The binder covers a patch made mostly of loops on its target, a gamma-glutamylcyclotransferase family protein from Bacillaceae. This surface mixes aromatic rings, exposed backbone and charged side chains, and a 92-residue minibinder lays its second and third helices across it. All structures and binding effects described here are computed; none has been measured.

Target sequence: MQNSYLFVYGTLRKGGTNAHYLESATCVKNDCYVEGELHATPYGYPIARFKKGQFIRGELYSVPPKVLETIDELEGYKEGRFTGNEYERVKMNVTVEGETVQAFGYIATDFFEHIVEPIPNGDWMVYCSNQSGR

Starting binder: MSEEEKVKKTEKEIDEEAEIIEKILEKQPVLNQEEMKKLYKDLMHALLFKAKELSKGSKKSTTLIQNAMILFNRIFDKFVEEQLKKQAELAQ

Here is the predicted structure of the unmutated complex.
Amino acid sequence: MQNSYLFVYGTLRKGGTNAHYLESATCVKNDCYVEGELHATPYGYPIARFKKGQFIRGELYSVPPKVLETIDELEGYKEGRFTGNEYERVKMNVTVEGETVQAFGYIATDFFEHIVEPIPNGDWMVYCSNQSGR
Amino acid sequence: MSEEEKVKKTEKEIDEEAEIIEKILEKQPVLNQEEMKKLYKDLMHALLFKAKELSKGSKKSTTLIQNAMILFNRIFDKFVEEQLKKQAELAQ
Repeated sequence: MQNSYLFVYGTLRKGGTNAHYLESATCVKNDCYVEGELHATPYGYPIARFKKGQFIRGELYSVPPKVLETIDELEGYKEGRFTGNEYERVKMNVTVEGETVQAFGYIATDFFEHIVEPIPNGDWMVYCSNQSGR
Repeated sequence: MSEEEKVKKTEKEIDEEAEIIEKILEKQPVLNQEEMKKLYKDLMHALLFKAKELSKGSKKSTTLIQNAMILFNRIFDKFVEEQLKKQAELAQ
């Protein structure tokens, strides 16, 4: 069917552990932002939450429906899951070169309460490079 | 031990933990939504923590943990389907 826009901010970004999931998708922009806060989990991947006044750096992709389904599974998201999801896939406002584009993105639920570390600059790839470089 | 051998060992250990979870789920009574949400959260955290411990030091740790999460969701979704079917049968 029709491709969707997807904003990625973590392991799916270029150079991330899951970047290969997007090899058949089109990167629309390499450097864009959403309003929100970023935290590291103890499991080697980040979570995002909406937060006024803070920004998350990421990338915007145009993804086929089958790719989106595969990424949903990676993120532990299923539409209408009775018990709830670890992440919810939501529409968000992505800032690209001064304009706003609506895209899907994954926002953490309360599953991750009490087990996360803030990433104050909102950039997963910089966070990861500081962890390995230190 | 080679990294490849360590990853295969960890995959088997995670599968074994998932089998224990399946047995726990088989013994559950009919649960309401809040009880299922608590069980989901408790068991998922237990599996992910164990996968993190088992994969400590591996270059594939994140992948192994995420694969454990995917496996758990498949198992738990099946459990929820069975639970909802039992709830529907009791309401008749």

Each design makes one or two changes to the running best, which at first is the starting binder.

## Design 1: V80M

Binder V80, on helix 3, rests against target F82. What does the longer side chain of V80M do?

Prediction: Computed binding stays about the same. Methionine also reaches target T83, but binder Q33 loses a hydrogen bond to target F82, and binder L84 loses contact with that residue. These effects may cancel, and V80 stays.

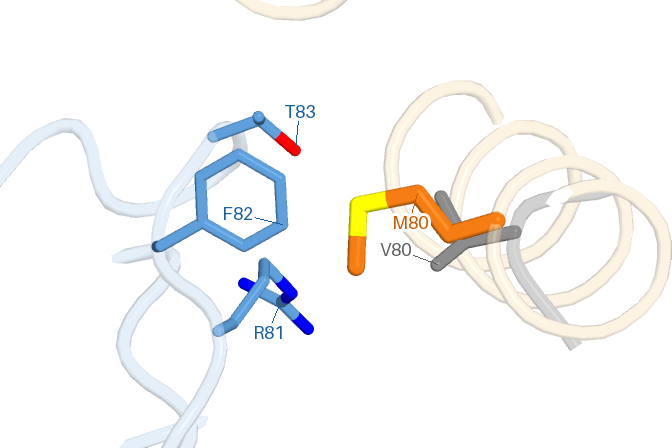
V80M beside target R81, F82 and T83, with the old side chain gray, the new one orange and target residues blue. Each close-up shows one of several predicted models, with close polar atoms joined by dashes; the description keeps to bonds found in a majority of the models.

## Design 2: F49Y

On helix 2, binder F49 only grazes target Y43. Does adding a hydroxyl with F49Y matter?

Prediction: It is expected to make little difference. Tyrosine remains at the fringe and finds no hydrogen bond to the target, so the change is not kept.

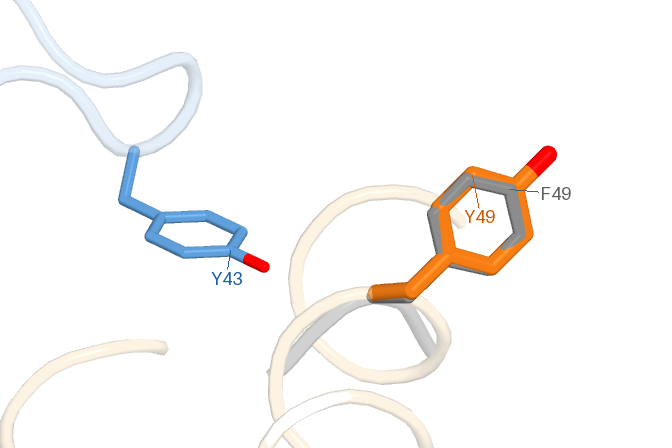
F49Y next to target Y43.

## Design 3: A18L

Binder A18 sits on helix 1, without any lasting target contact. What happens with the larger residue of A18L?

Prediction: Computed binding goes up, making this the running best. Leucine has no lasting target contact either, but binder T62 gains a hydrogen bond to the backbone of target Y43, while binder M69 leaves target E75. The effect is presumably indirect, perhaps through better packing of the binder's helices.

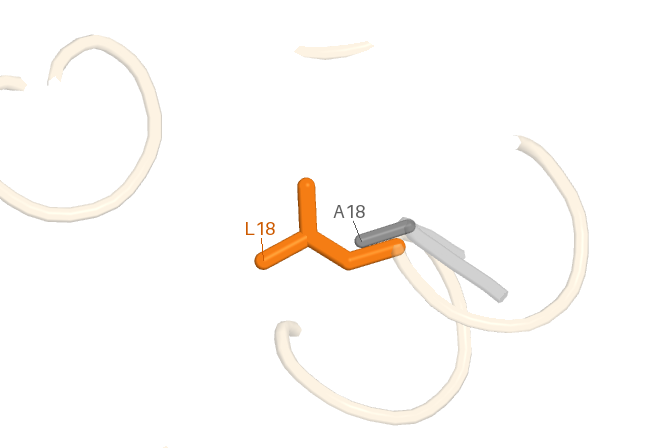
A18L, with no target residue near enough to draw.

## Design 4: T62K

Binder T62, on helix 3, lies against target G44 and hydrogen-bonds to the backbone of target Y43. How does T62K fare?

Prediction: It is expected to hurt badly, and T62 stays. The binder can no longer be placed reliably on the target. A long, charged lysine probably cannot fit where threonine approaches the backbone so closely.

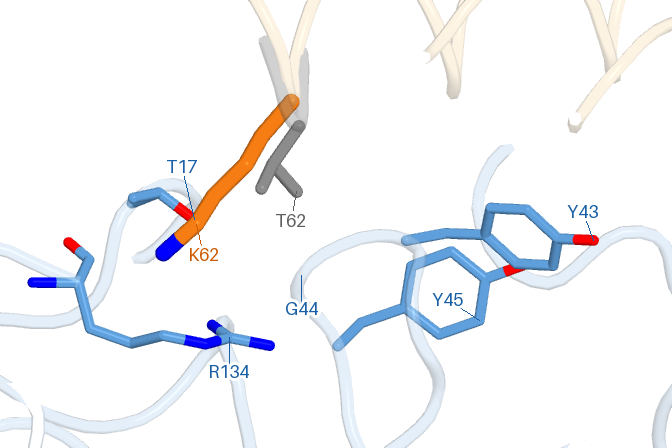
T62K among target T17, Y43, G44 and Y45.

## Design 5: Q33F

Binder Q33, on helix 2, touches target F82. What if Q33F puts a second aromatic ring there?

Prediction: Computed binding goes down sharply, so the change is dropped. With no dependable bound arrangement, contacts cannot explain the loss, though this position may prefer a polar side chain to a bulky ring.

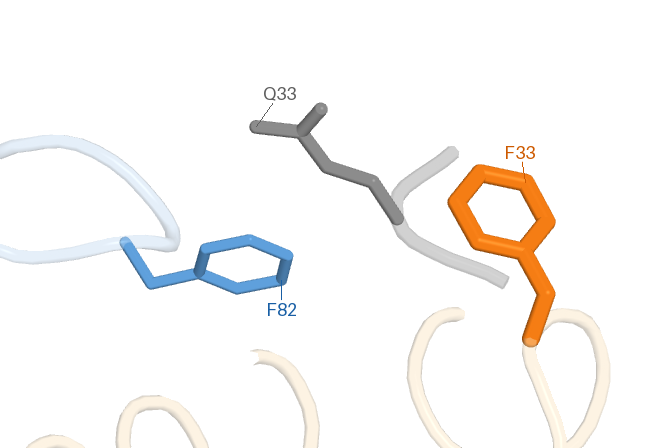
Q33F laid onto the earlier design's pose, beside target F82.

## Design 6: L84M

Binder L84 meets target F82 from helix 3. Does the more flexible L84M alter anything?

Prediction: Computed binding holds roughly level, and L84 remains. Methionine keeps the same contact, suggesting that either hydrophobic residue serves. Elsewhere, binder K37 reaches target F82, and binder K41 loses its salt bridge to target E113.

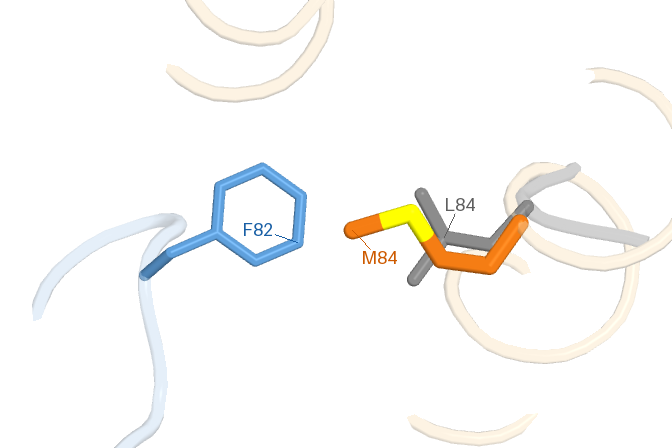
L84M alongside target F82.

## Design 7: Q66V

On helix 3, binder Q66 hydrogen-bonds to target N18 and nestles against target Y45 and L74. What follows from Q66V?

Prediction: Computed binding goes far down, and Q66 stays. Valine still touches target Y45 and L74 but cannot make the hydrogen bond. Neighboring contacts rearrange, with some new hydrogen bonds appearing while binder T62 loses its hold on target Y43 and G44. Glutamine's reach and polar tip likely help seat this region.

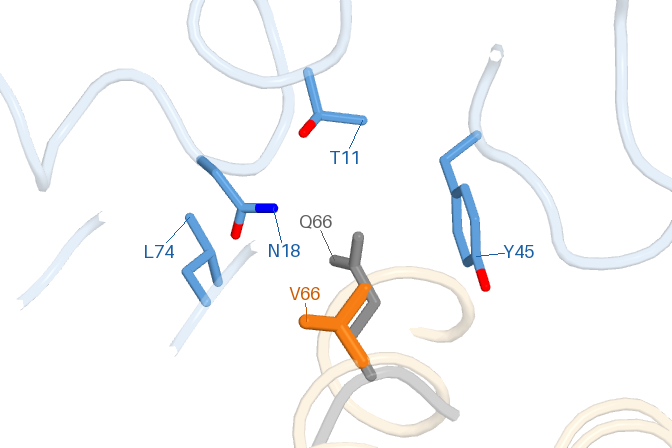
Q66V surrounded by target T11, N18, Y45 and L74.

## Design 8: M36H and K37V

On helix 2, binder M36 contacts target F82, and binder K37 contacts target T83. What do M36H and K37V do together?

Prediction: The pair is expected to hurt greatly and is set aside. No trustworthy binding position emerges. Histidine may be too polar, or valine may suit the helix poorly, but their effects cannot be separated.

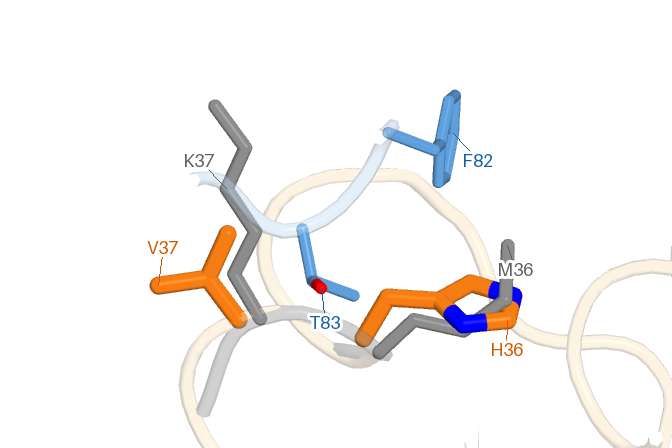
M36H and K37V overlaid on the earlier design's pose, near target F82 and T83.

## Design 9: M36F

Binder M36 leans on the ring of target F82. How does an aromatic replacement, M36F, compare?

Prediction: Computed binding goes down, so M36 is retained. Phenylalanine touches both target F82 and T83, while binder K41 trades its salt bridge with target E113 for a hydrogen bond to the backbone of target D110. A rigid ring may fit this loop less comfortably than flexible methionine.

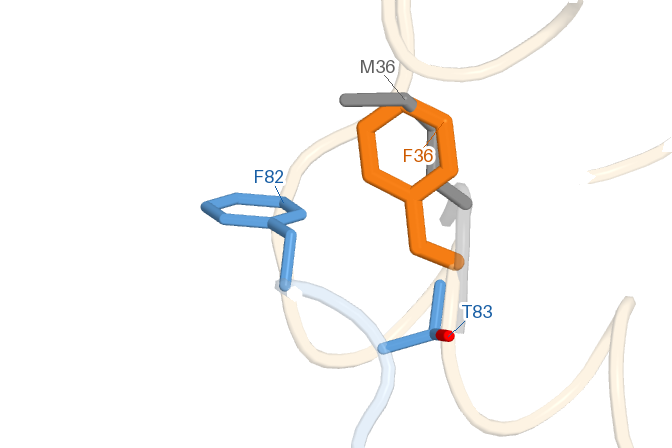
M36F beside target F82 and T83.

## Design 10: R74K

Binder R74, on helix 3, forms a salt bridge with target E73. What is the effect of R74K?

Prediction: Expected binding is essentially unchanged, and R74 stays. Lysine preserves the salt bridge, so the exact shape of the positive group appears unimportant.

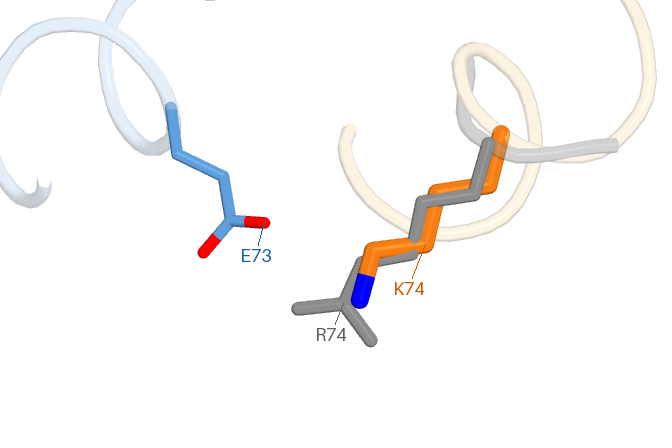
R74K with target E73.

## Design 11: Q33M and K37H

Binder Q33 and K37 rest on target F82 and T83, respectively. How does combining Q33M with K37H turn out?

Prediction: Computed binding goes down steeply, and neither change is kept. The bound position is too uncertain to read contacts from. Losing a polar residue at 33 or a long, charged one at 37 could be responsible, as could both.

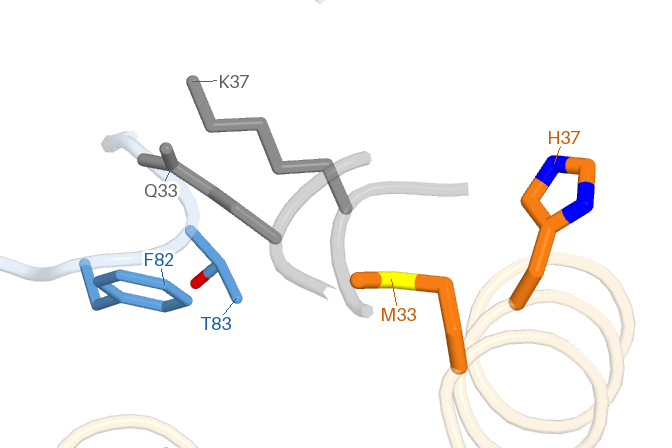
Q33M and K37H placed on the earlier design's pose, by target F82 and T83.

## Design 12: Q33E and Y40F

Binder Q33 touches target F82. Further along helix 2, binder Y40 contacts target T83 and F111 and hydrogen-bonds to target E86. What comes of Q33E with Y40F?

Prediction: The pair is expected to help, and both changes enter the running best. Glutamate still touches target F82, while phenylalanine retains only the contact with target T83. Binder K37 gains contact with target F82, and binder K41 loses its salt bridge to target E113. These contacts do not readily explain the gain, and this design alone cannot assign credit.

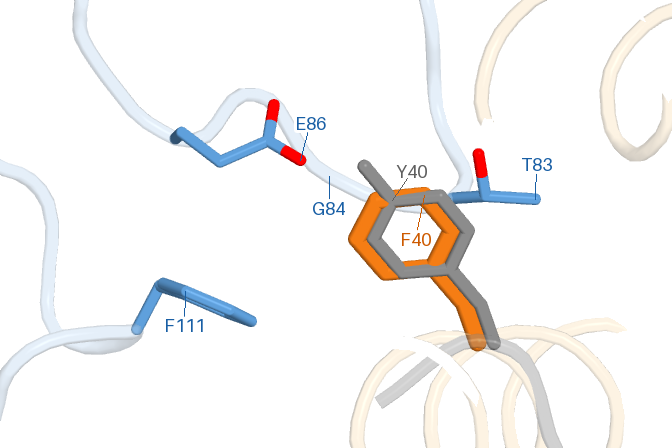
Y40F among target T83, G84, E86 and F111.

## Design 13: M44E

Binder M44, on helix 2, sits against target F111. What happens when M44E introduces a negative charge?

Prediction: A large drop in computed binding follows, with no reliable placement of the binder. Burying a carboxylate against an aromatic ring probably costs it water without supplying a polar partner. M44 stays.

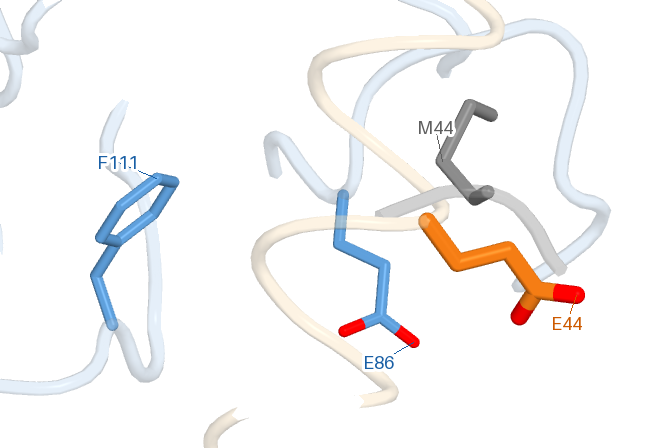
M44E near target E86 and F111.

## Design 14: F40Y

Binder F40 now touches target T83. What does restoring the hydroxyl with F40Y do, with binder E33 still present?

Prediction: Computed binding barely moves, and F40 remains. Tyrosine hydrogen-bonds to target E86 and the backbone of target G84, perhaps just repaying the cost of taking its hydroxyl out of water. Because the two rings perform alike, Q33E probably accounts for the gain in design 12.

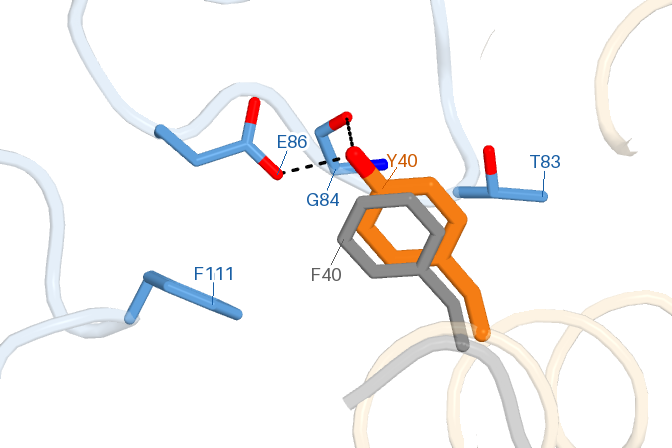
F40Y with target T83, G84, E86 and F111.

## Design 15: F40R

Binder F40 lies on target T83, in a loop carrying both positive and negative charges. How does F40R fare there?

Prediction: Computed binding goes up greatly, and this becomes the running best. Arginine lies along target T83 and G84, hydrogen-bonds to the latter's backbone and forms a salt bridge with target E86. Tyrosine reaches the same partners without a clear benefit, so the charge pairing is the likely advantage, despite the positive target R81 nearby.

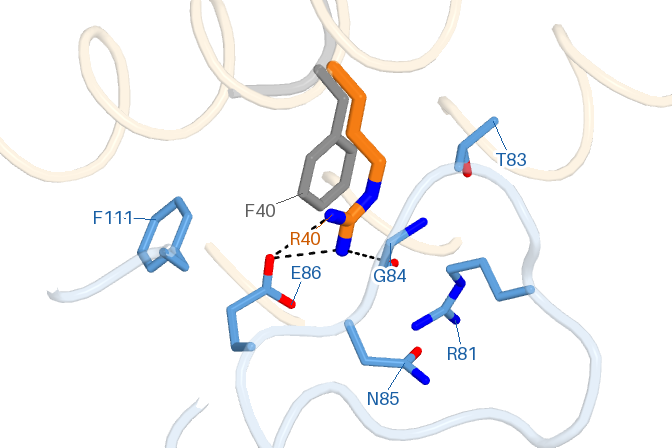
F40R amid target R81, T83, G84, N85, E86 and F111.

## Design 16: F49W and L84I

Binder F49 brushes target Y43, and binder L84 contacts target F82. What is the result of F49W with L84I?

Prediction: Together they are expected to be about neutral, and neither is kept. Tryptophan settles against target P42, while isoleucine hardly reaches target F82. Both positions may be tolerant, or a gain may offset a loss.

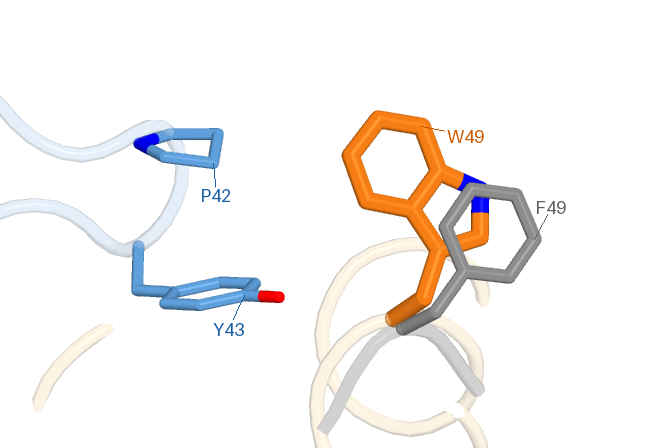
F49W beside target P42 and Y43.

## What this target wants

The overall best is design 15, which carries A18L, Q33E and Y40R relative to the start. Its predicted binding is far better than the starting binder's, and its interface is modelled with confidence.

Final binder: MSEEEKVKKTEKEIDEELEIIEKILEKQPVLNEEEMKKLRKDLMHALLFKAKELSKGSKKSTTLIQNAMILFNRIFDKFVEEQLKKQAELAQ

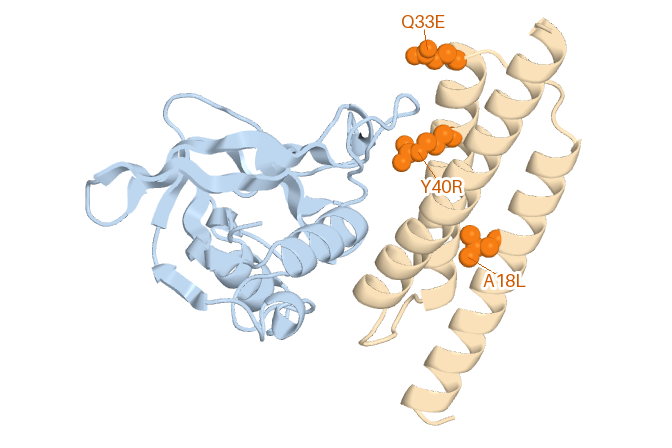
The final complex, with the target pale blue, the binder pale orange and side chains that differ from the start as orange spheres.

On binder helix 2, the predictions favor arginine at 40, where it can reach both target E86 and the backbone of target G84. They favor methionine at 36 and 44, against target F82 and F111, and probably glutamate at 33. Binder K37 is worth retaining, although it is only changed in pairs.

On binder helix 3, they favor small, polar threonine at 62 against the target backbone, and glutamine at 66 to reach target N18. Either arginine or lysine at 74 pairs with target E73, and the unvaried binder D77 pairs with target K78 and R81. Away from the interface, leucine is preferred to alanine at binder position 18.

Binder positions 49, 80 and 84 accept the similar residues tried, with no clear predicted gain. What the predictions advise avoiding in the binder is phenylalanine at 33 or 36, a negative charge at 44, a long, charged side chain at 62, and a short, nonpolar one at 66.